The binder covered a surface of a HicA family toxin, from a Bacteroidaceae type II toxin-antitoxin system, made up of neighbouring strands, their connecting loops and an adjacent helix. The binder was a nanobody of 122 residues, numbered here sequentially along its chain rather than by an antibody scheme. However believable they look, all the structures and binding effects below were computed, not measured.

Target sequence: MILIFVSLRRGSSVLHNFFVKLLKRKEAGVKYNELERLLKKAGCKLVDDGGRHPTWFSPKTGKHFQTSHHKSEEVKPGTLKSIKRDAGID

Starting nanobody: QVQLQESGGGLVQAGGSLRLSCAASGTGVSSYDMGWYRQAPGKEREFVATILPNGITYYADSVKGRFTISRDNAKNTVYLQMNSLKPEDTAVYYCAVLPRSIVNGKITEDYWGQGTQVTVSS

Computed backbone of the complex, before any changes:
Amino acid sequence: MILIFVSLRRGSSVLHNFFVKLLKRKEAGVKYNELERLLKKAGCKLVDDGGRHPTWFSPKTGKHFQTSHHKSEEVKPGTLKSIKRDAGID
Amino acid sequence: QVQLQESGGGLVQAGGSLRLSCAASGTGVSSYDMGWYRQAPGKEREFVATILPNGITYYADSVKGRFTISRDNAKNTVYLQMNSLKPEDTAVYYCAVLPRSIVNGKITEDYWGQGTQVTVSS
Repeated sequence: MILIFVSLRRGSSVLHNFFVKLLKRKEAGVKYNELERLLKKAGCKLVDDGGRHPTWFSPKTGKHFQTSHHKSEEVKPGTLKSIKRDAGID
Repeated sequence: QVQLQESGGGLVQAGGSLRLSCAASGTGVSSYDMGWYRQAPGKEREFVATILPNGITYYADSVKGRFTISRDNAKNTVYLQMNSLKPEDTAVYYCAVLPRSIVNGKITEDYWGQGTQVTVSS
């Protein structure tokens, strides 16, 4: 059981990184919870979660940008492009 | 439309100081984030410092403790005080106005100045 648990944790970490790489390439069909994984992996910080929209900061670009509290909602493609730009992901 | 004009660049010895200024013109400039970026020859433009309308500041790790960004909203001007300058700080410095991307708003482009050269000699 311990070896299986350790394998699942390591395998989950590898699958997470692969999933993040796939999300980086998508231009549509990304949900806000998936976008948040991209943002965290890119080094972005959530700096305000109490407002109407969550606000993030990218230390790479020096930019602030907003996401949505509706985590399962799809990010519209134009919004996704703008957030990726401001986050420094592409 | 926002227009930006940088000044204060020049040649300085390592360990010296310079103060950059950026005058912005346009309606609503005081409500935007503003920042300084720099680009050395053959390198990508990089973040230096950002200041929010409420005065909160953010810095790149490479300049923390040496550079100070400030703004004067009455004059629509942002400043960069650069102390303890190093040859690695040599670059063209750009002022920027940084409208935020938002979920349900217009996507606005960033506004950039034309740049001012800073050269730090050893």

In the starting model, the nanobody's framework residues Tyr37 and Phe47 lay against target Thr61, with Phe47 also reaching Phe57 and Gly62. CDR2 met the target around Gly62 and His64, while CDR3 ran along the stretch from Lys63 to Thr67 and reached His53 and Asp86. This design was the first reference, and each mutant was built from and compared with the reference of the moment.

The first mutant changed CDR3 Asp110, which formed a salt bridge with target Lys63, to Pro. It ranked far worse and was dropped. No reliable bound arrangement emerged. Proline removes the negative charge and restricts the backbone, and either effect could have been responsible.

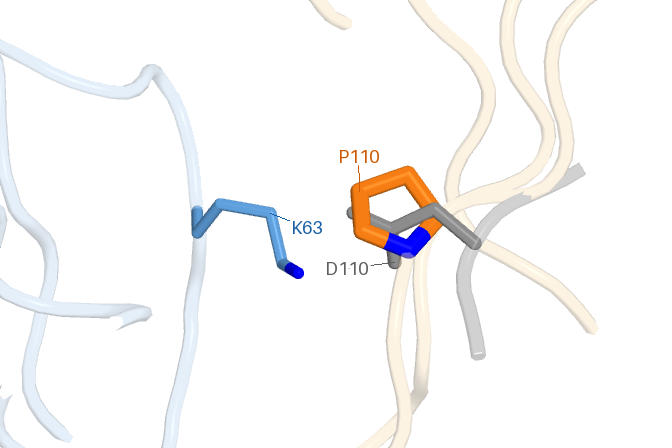
Asp110 to Pro is laid onto the reference pose beside target Lys63, with the old side chain gray, the new one orange and target residues blue. Dashes in these pictures mark polar contacts in a single prediction; the text follows the consensus of the predictions, so the two can differ.

The next mutant combined Asp110 to Pro with Leu98 to Ile, altering both the salt bridge to target Lys63 and a leucine that rested against that lysine. The predicted loss was large, and again the complex could not be modelled with confidence. Since the proline had done this alone, the result showed only that Ile98 did not rescue it.

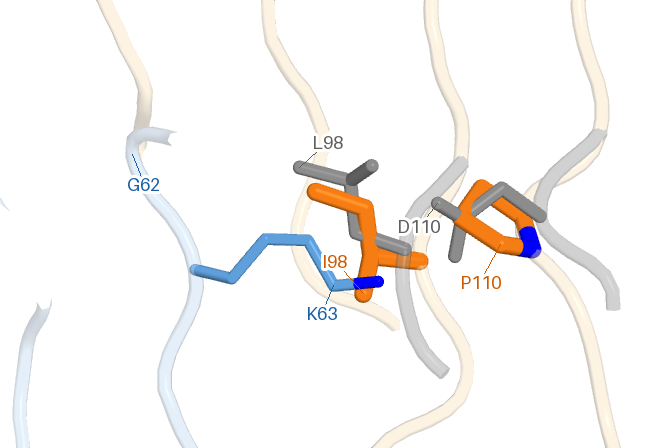
Leu98 to Ile and Asp110 to Pro are superimposed on the reference pose near target Gly62 and Lys63.

Leu52 to Ile, Ser101 to Gly and Asn104 to Gln came together. Leu52, in CDR2, lay against target His64. In CDR3, Ser101 made a main-chain hydrogen bond with target Gln66 and also bonded to Asp86, whereas Asn104 had no stable partner. The mutant ranked much worse and had no dependable pose. Losing the serine hydroxyl and loosening the loop was a plausible cause, though not an isolated one.

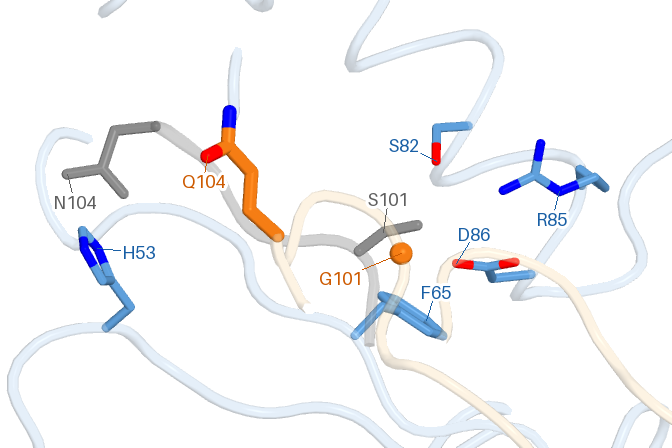
Ser101 to Gly and Asn104 to Gln are shown with target His53, Phe65, Ser82, Arg85 and Asp86.

Leu52 to Ile was then joined by Pro99 to Gly and Ile102 to Tyr. Besides the leucine's contact with target His64, the old residues offered little: Pro99 grazed Lys63 and Ile102 grazed Gln66. Predicted affinity was higher, and this mutant became the reference. Ile52 made only slight contact with His64, but the Gly99 backbone now hydrogen-bonded to Lys63 and Tyr102 lay against Gln66. The unchanged Ser101 gained hydrogen bonds to target Ser82 and contact with Ile83. Removing the proline may have let CDR3 settle closer to both strand and helix, although the credit belonged to the set.

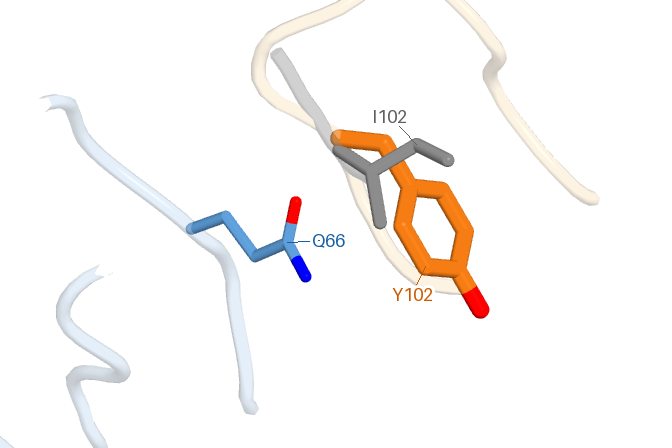
Ile102 to Tyr is shown beside target Gln66.

Another mutant carried Asp33 to Leu, Arg100 to Gln and Ser101 to Val. Asp33, in CDR1, brushed target His64, Arg100 lay against it, and Ser101 linked Gln66 to the helix residues Ser82, Ile83 and Asp86. A large predicted loss followed, with no trustworthy complex. Valine cannot replace the serine's side-chain hydrogen bonds, but the other mutations may also have contributed.

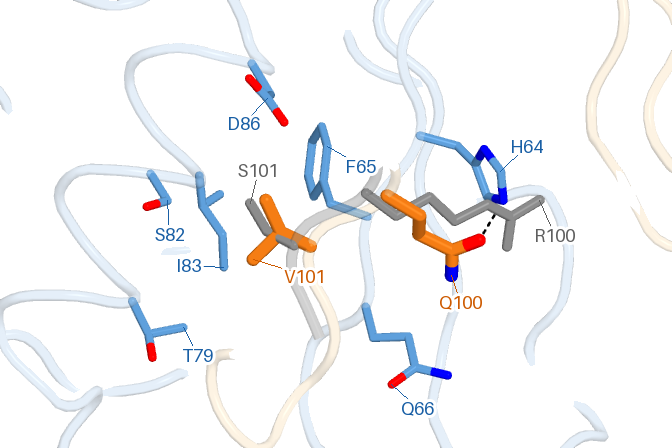
Ser101 to Val and Arg100 to Gln appear among target His64, Phe65, Gln66, Ser82, Ile83 and Asp86.

Asp110 to Tyr put an aromatic ring in place of the acid paired with target Lys63. Predicted affinity was far lower, and the binding position was left uncertain. Tyrosine lacks proline's backbone restriction, so their shared outcome suggested that the lysine favored a compact polar partner, probably an acidic one.

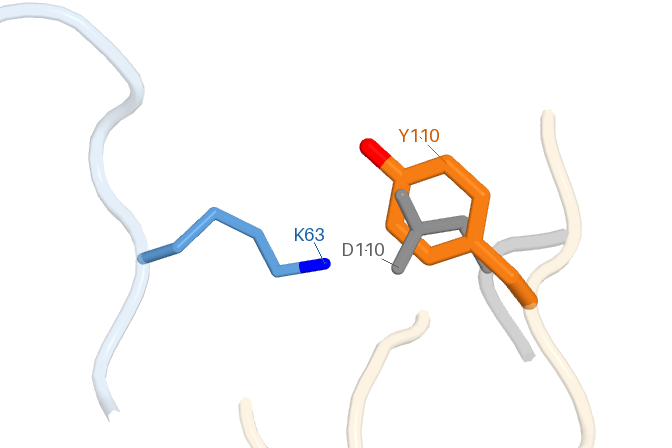
Asp110 to Tyr is laid onto the reference pose next to target Lys63.

Thr50 to Phe replaced a CDR2 residue that hydrogen-bonded to the backbone of target Gly62. This mutant ranked far worse and yielded no convincing pose. Phenylalanine has no hydroxyl and is much larger, so it may have crowded a place where the target's main chain came close.

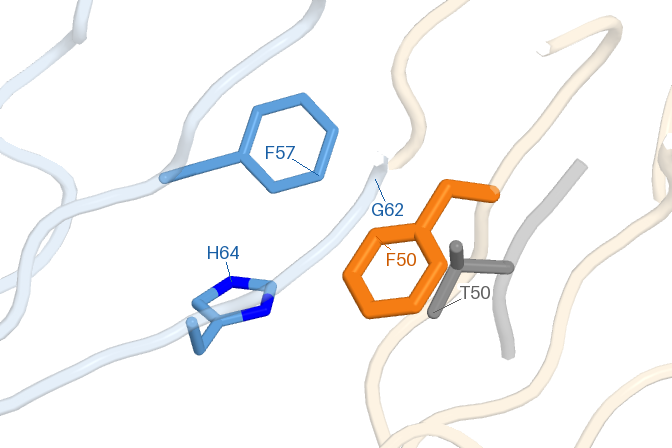
Thr50 to Phe is shown with target Phe57, Gly62 and His64.

Tyr58 to Leu was paired with Gly99 to Arg. The CDR2 tyrosine lay against target Phe57 and His64, and the glycine backbone bonded to Lys63. The result was a large predicted loss, without a reliable model of the complex. Leucine gave up the flat ring, while arginine brought positive charge near a lysine, and the two effects could not be separated.

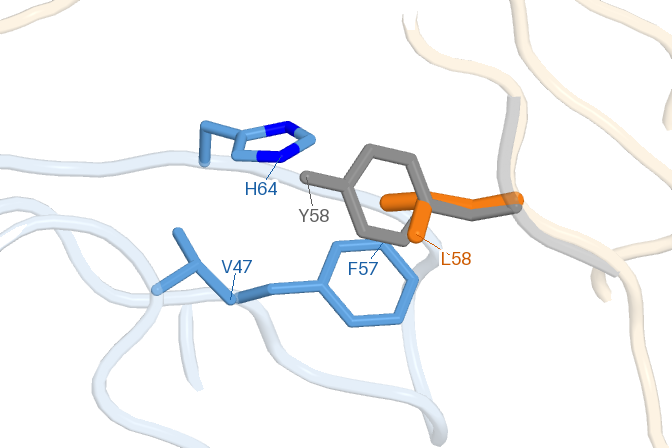
Tyr58 to Leu is superimposed on the reference pose near target Val47, Phe57 and His64.

Tyr102 to Leu and Ile107 to Pro changed CDR3 residues that rested on target Gln66 and Ser82, respectively. The pair gave a predicted gain and was carried forward as the reference. Leu102 kept the contact with Gln66, which the neighbouring Val103 now also leaned on, while Pro107 only skimmed Ser82 and Arg85. An aromatic ring was therefore dispensable at 102. Proline may have helped by stiffening the loop, but neither mutation was tested alone.

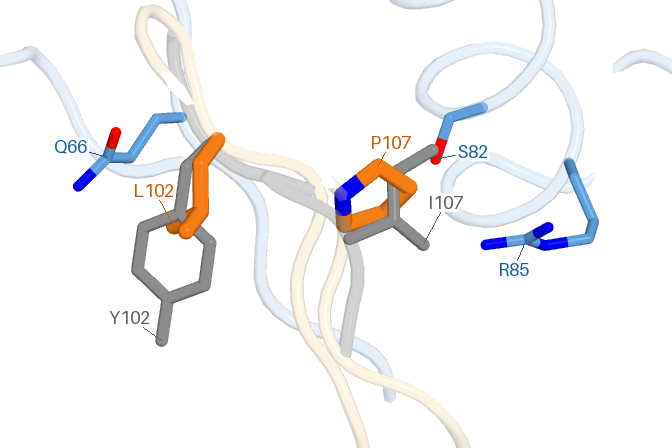
Tyr102 to Leu and Ile107 to Pro are shown with target Gln66, Ser82 and Arg85.

The following mutant combined Gly28 to Thr, Tyr58 to Leu and Pro107 to Ile. Gly28, in CDR1, had no lasting target contact, and Pro107 lightly touched Ser82 and Arg85. Tyr58 lay against Phe57 and His64 and, in this reference, also hydrogen-bonded to the histidine. The mutant ranked much worse, and its placement on the target was unresolved. Leu58 was common to this loss and an earlier one, which cast suspicion on it without isolating it.

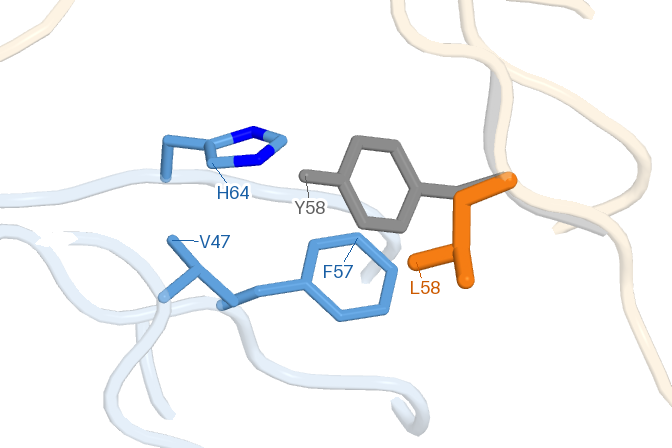
Tyr58 to Leu is laid onto the reference pose beside target Val47, Phe57 and His64.

The nanobody's Tyr32 to Arg altered a CDR1 residue with no consistent contact on the target. Predicted affinity was higher, making this the new reference. The arginine found no steady partner either, and Thr50 lost its hydrogen bond to target Gly62, so the contacts did not explain the gain. That bond was evidently dispensable here, making bulk the likelier problem with Phe50.

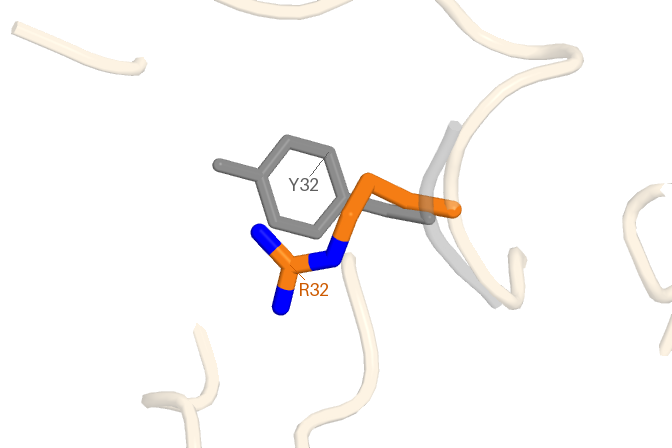
The nanobody's Tyr32 to Arg is shown with no target residue close enough to be drawn.

Ser101 to Met and Leu102 to Gln changed the serine bonded to target Gln66, Ser82 and Asp86, and the leucine resting on Gln66. The predicted loss was large. Met101 kept the main-chain bond to Gln66 and lay against Phe65, Ser82 and Ile83, but the hydrogen bonds to the helix disappeared. Gln102 scarcely reached Gln66, and Val103 lost contact with target Ser68. Hydrophobic contact at 101 apparently did not repay the lost polar bonds, though Gln102 may have shared the blame.

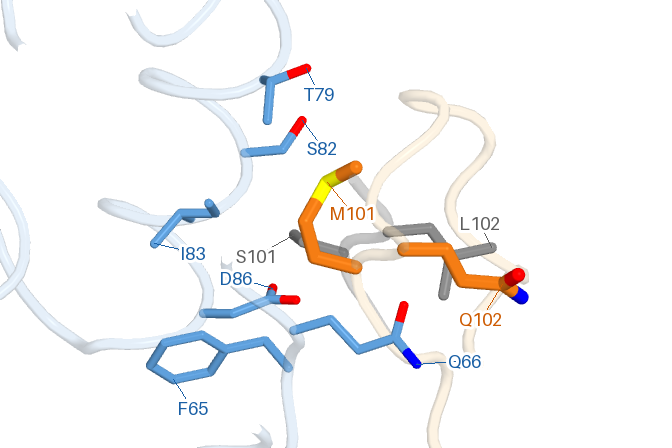
Ser101 to Met and Leu102 to Gln appear with target Phe65, Gln66, Thr79, Ser82, Ile83 and Asp86.

Tyr58 to Asn, Leu102 to Ile and Asn104 to Asp were made together. Tyr58 had covered target Phe57 and His64, Leu102 had rested on Gln66, and Asn104 had brushed His53. The mutant ranked worse. Asn58 kept Phe57 but lost His64, Ile102 only grazed Gln66 and Thr79, and Val103 slipped from Ser68. Asp104 gained a salt bridge with target Lys76, which seemingly could not offset the poorer fit along the strand.

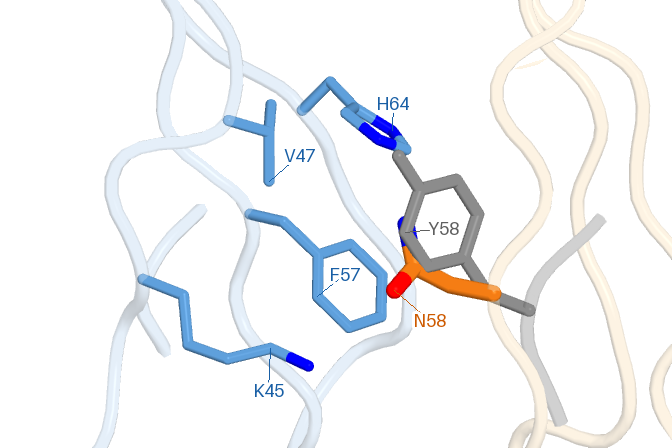
Tyr58 to Asn is shown with target Lys45, Val47, Phe57 and His64.

Arg100 to Leu replaced the CDR3 arginine lying against target His64. Predicted affinity was much lower. Leu100 touched both His64 and Phe65, and Asp33 gained a hydrogen bond to His64. However, Leu98 and Gly99 lost their contacts with target Lys63, and Val103 lost its backbone bond to Gln66. These changes on both sides suggested that the arginine helped hold CDR3 in register along the strand.

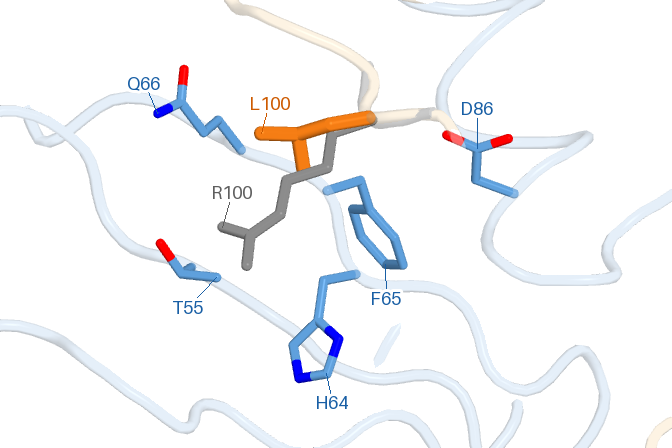
Arg100 to Leu appears with target Thr55, His64, Phe65, Gln66 and Asp86.

Arg100 to Lys kept the positive charge at the same site against target His64. This brought a predicted loss, though a smaller one than with leucine. Lys100 touched His64 and Phe65, and Thr50 regained its bond to Gly62, but Leu98 again came off Lys63. A long, basic side chain seemed to do part of the job, with arginine's flat guanidinium group perhaps supplying the rest.

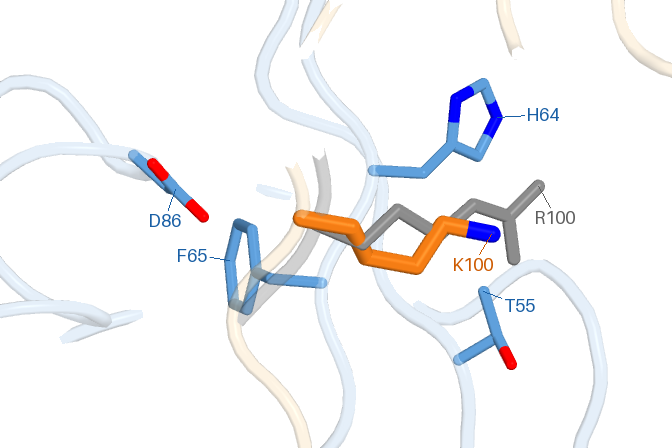
Arg100 to Lys is shown with target Thr55, His64, Phe65 and Asp86.

Arg100 to Lys was also combined with Asn104 to Ser and Asp110 to Thr, changing the residues that lay against target His64, brushed His53 and paired with Lys63, respectively. The mutant ranked worse. Lys100 stayed on His64, Ser104 had no stable contact, and Leu98 again lost Lys63. Thr110 replaced the salt bridge with a hydrogen bond to that lysine. Lys100 alone could account for a loss, and the surviving pose suggested that a small polar residue at 110 was better tolerated than proline or tyrosine.

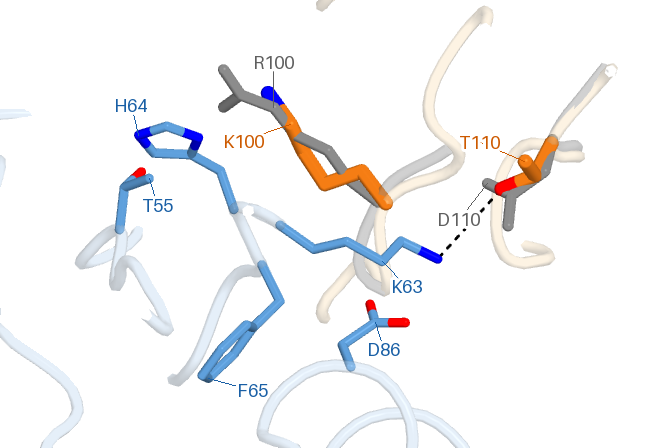
Arg100 to Lys and Asp110 to Thr appear with target Thr55, Lys63, His64, Phe65 and Asp86.

Tyr58 to Gln came with Pro107 to Ile, replacing the ring against target Phe57 and His64 and the proline that skimmed Ser82. Predicted affinity was lower. Gln58, like Asn58, reached Phe57 but not His64. Ile107 sat more fully against Ser82, yet Phe47 lost contact with target Thr61 and Val103 no longer leaned on Gln66. The missing ring, a looser loop or both could have caused the decline.

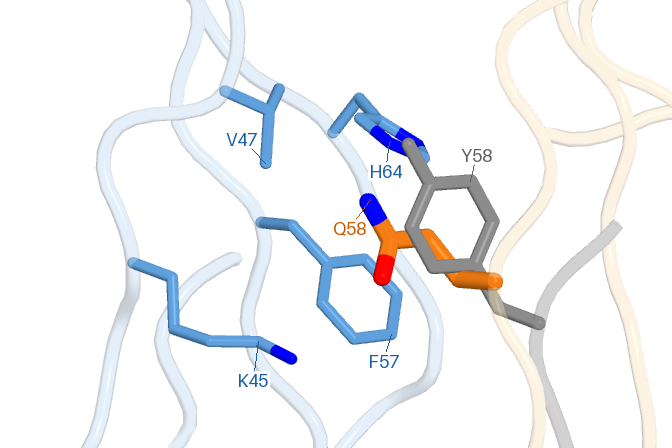
Tyr58 to Gln is shown with target Lys45, Val47, Phe57 and His64.

A further mutant carried Gly99 to Tyr, Ser101 to Asn and Val103 to Ile. Gly99 had bonded to target Lys63, Ser101 had joined Gln66 to the helix, and Val103 had nestled among His53, Gln66, Thr67 and Ser68. The outcome was a predicted loss. Tyr99 preserved the backbone bond, so that bond did not require glycine, and Asp110 added close contact with Lys63. Asn101 still bonded to Gln66 and Asp86 but lost Ser82 and Ile83. Ile103 kept its backbone bond to Gln66 and contact with His53, but shifted from Thr67 and Ser68 toward the target's Tyr32. The larger side chains at 101 and 103 probably fitted their sites less well.

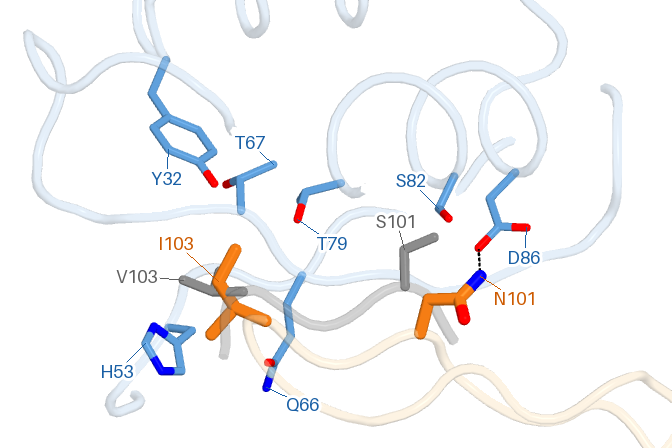
Ser101 to Asn and Val103 to Ile appear with target Tyr32, His53, Gln66, Thr67, Ser82 and Asp86.

The best design overall was the reference established by Tyr32 to Arg, which also carried Leu52 to Ile, Pro99 to Gly, Ile102 to Leu and Ile107 to Pro relative to the start. It ranked far better than the starting nanobody, and its interface was predicted with confidence.

Final nanobody: QVQLQESGGGLVQAGGSLRLSCAASGTGVSSRDMGWYRQAPGKEREFVATIIPNGITYYADSVKGRFTISRDNAKNTVYLQMNSLKPEDTAVYYCAVLGRSLVNGKPTEDYWGQGTQVTVSS

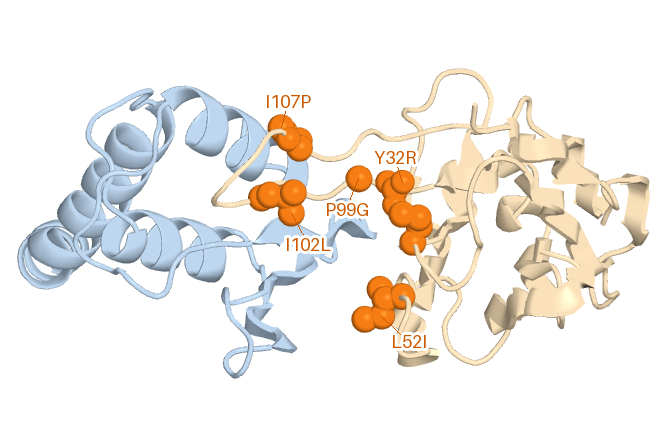
The whole final complex is shown with the target pale blue, the binder pale orange and the side chains that differ from the start as orange spheres.

The predictions favored a binder whose CDR3 followed the target strand from Lys63 to Gln66 while reaching the helix at Ser82, Ile83 and Asp86. Target Lys63 was best served by an acid at binder position 110, leucine at 98 and an available backbone at 99, where glycine suited. Arginine was preferred at 100, against target His64. A small hydroxyl side chain at 101 linked strand to helix, and Leu102 and Val103 supplied modest hydrophobic bulk around Gln66. Outside CDR3, the aromatic Tyr37 and Phe47 covered the target's Thr61 loop, and Tyr58 spanned Phe57 and His64. Arg32 and Pro107 belonged to the favored design despite offering little or no direct contact.

The clearest changes to avoid, on these predictions, were proline or tyrosine at 110, phenylalanine at 50, and leucine or, less severely, lysine at 100. Every mutant that replaced Ser101 or Tyr58 also ranked worse, though always alongside other mutations. New contacts generally brought no predicted gain when the existing fit along the strand and helix was disturbed.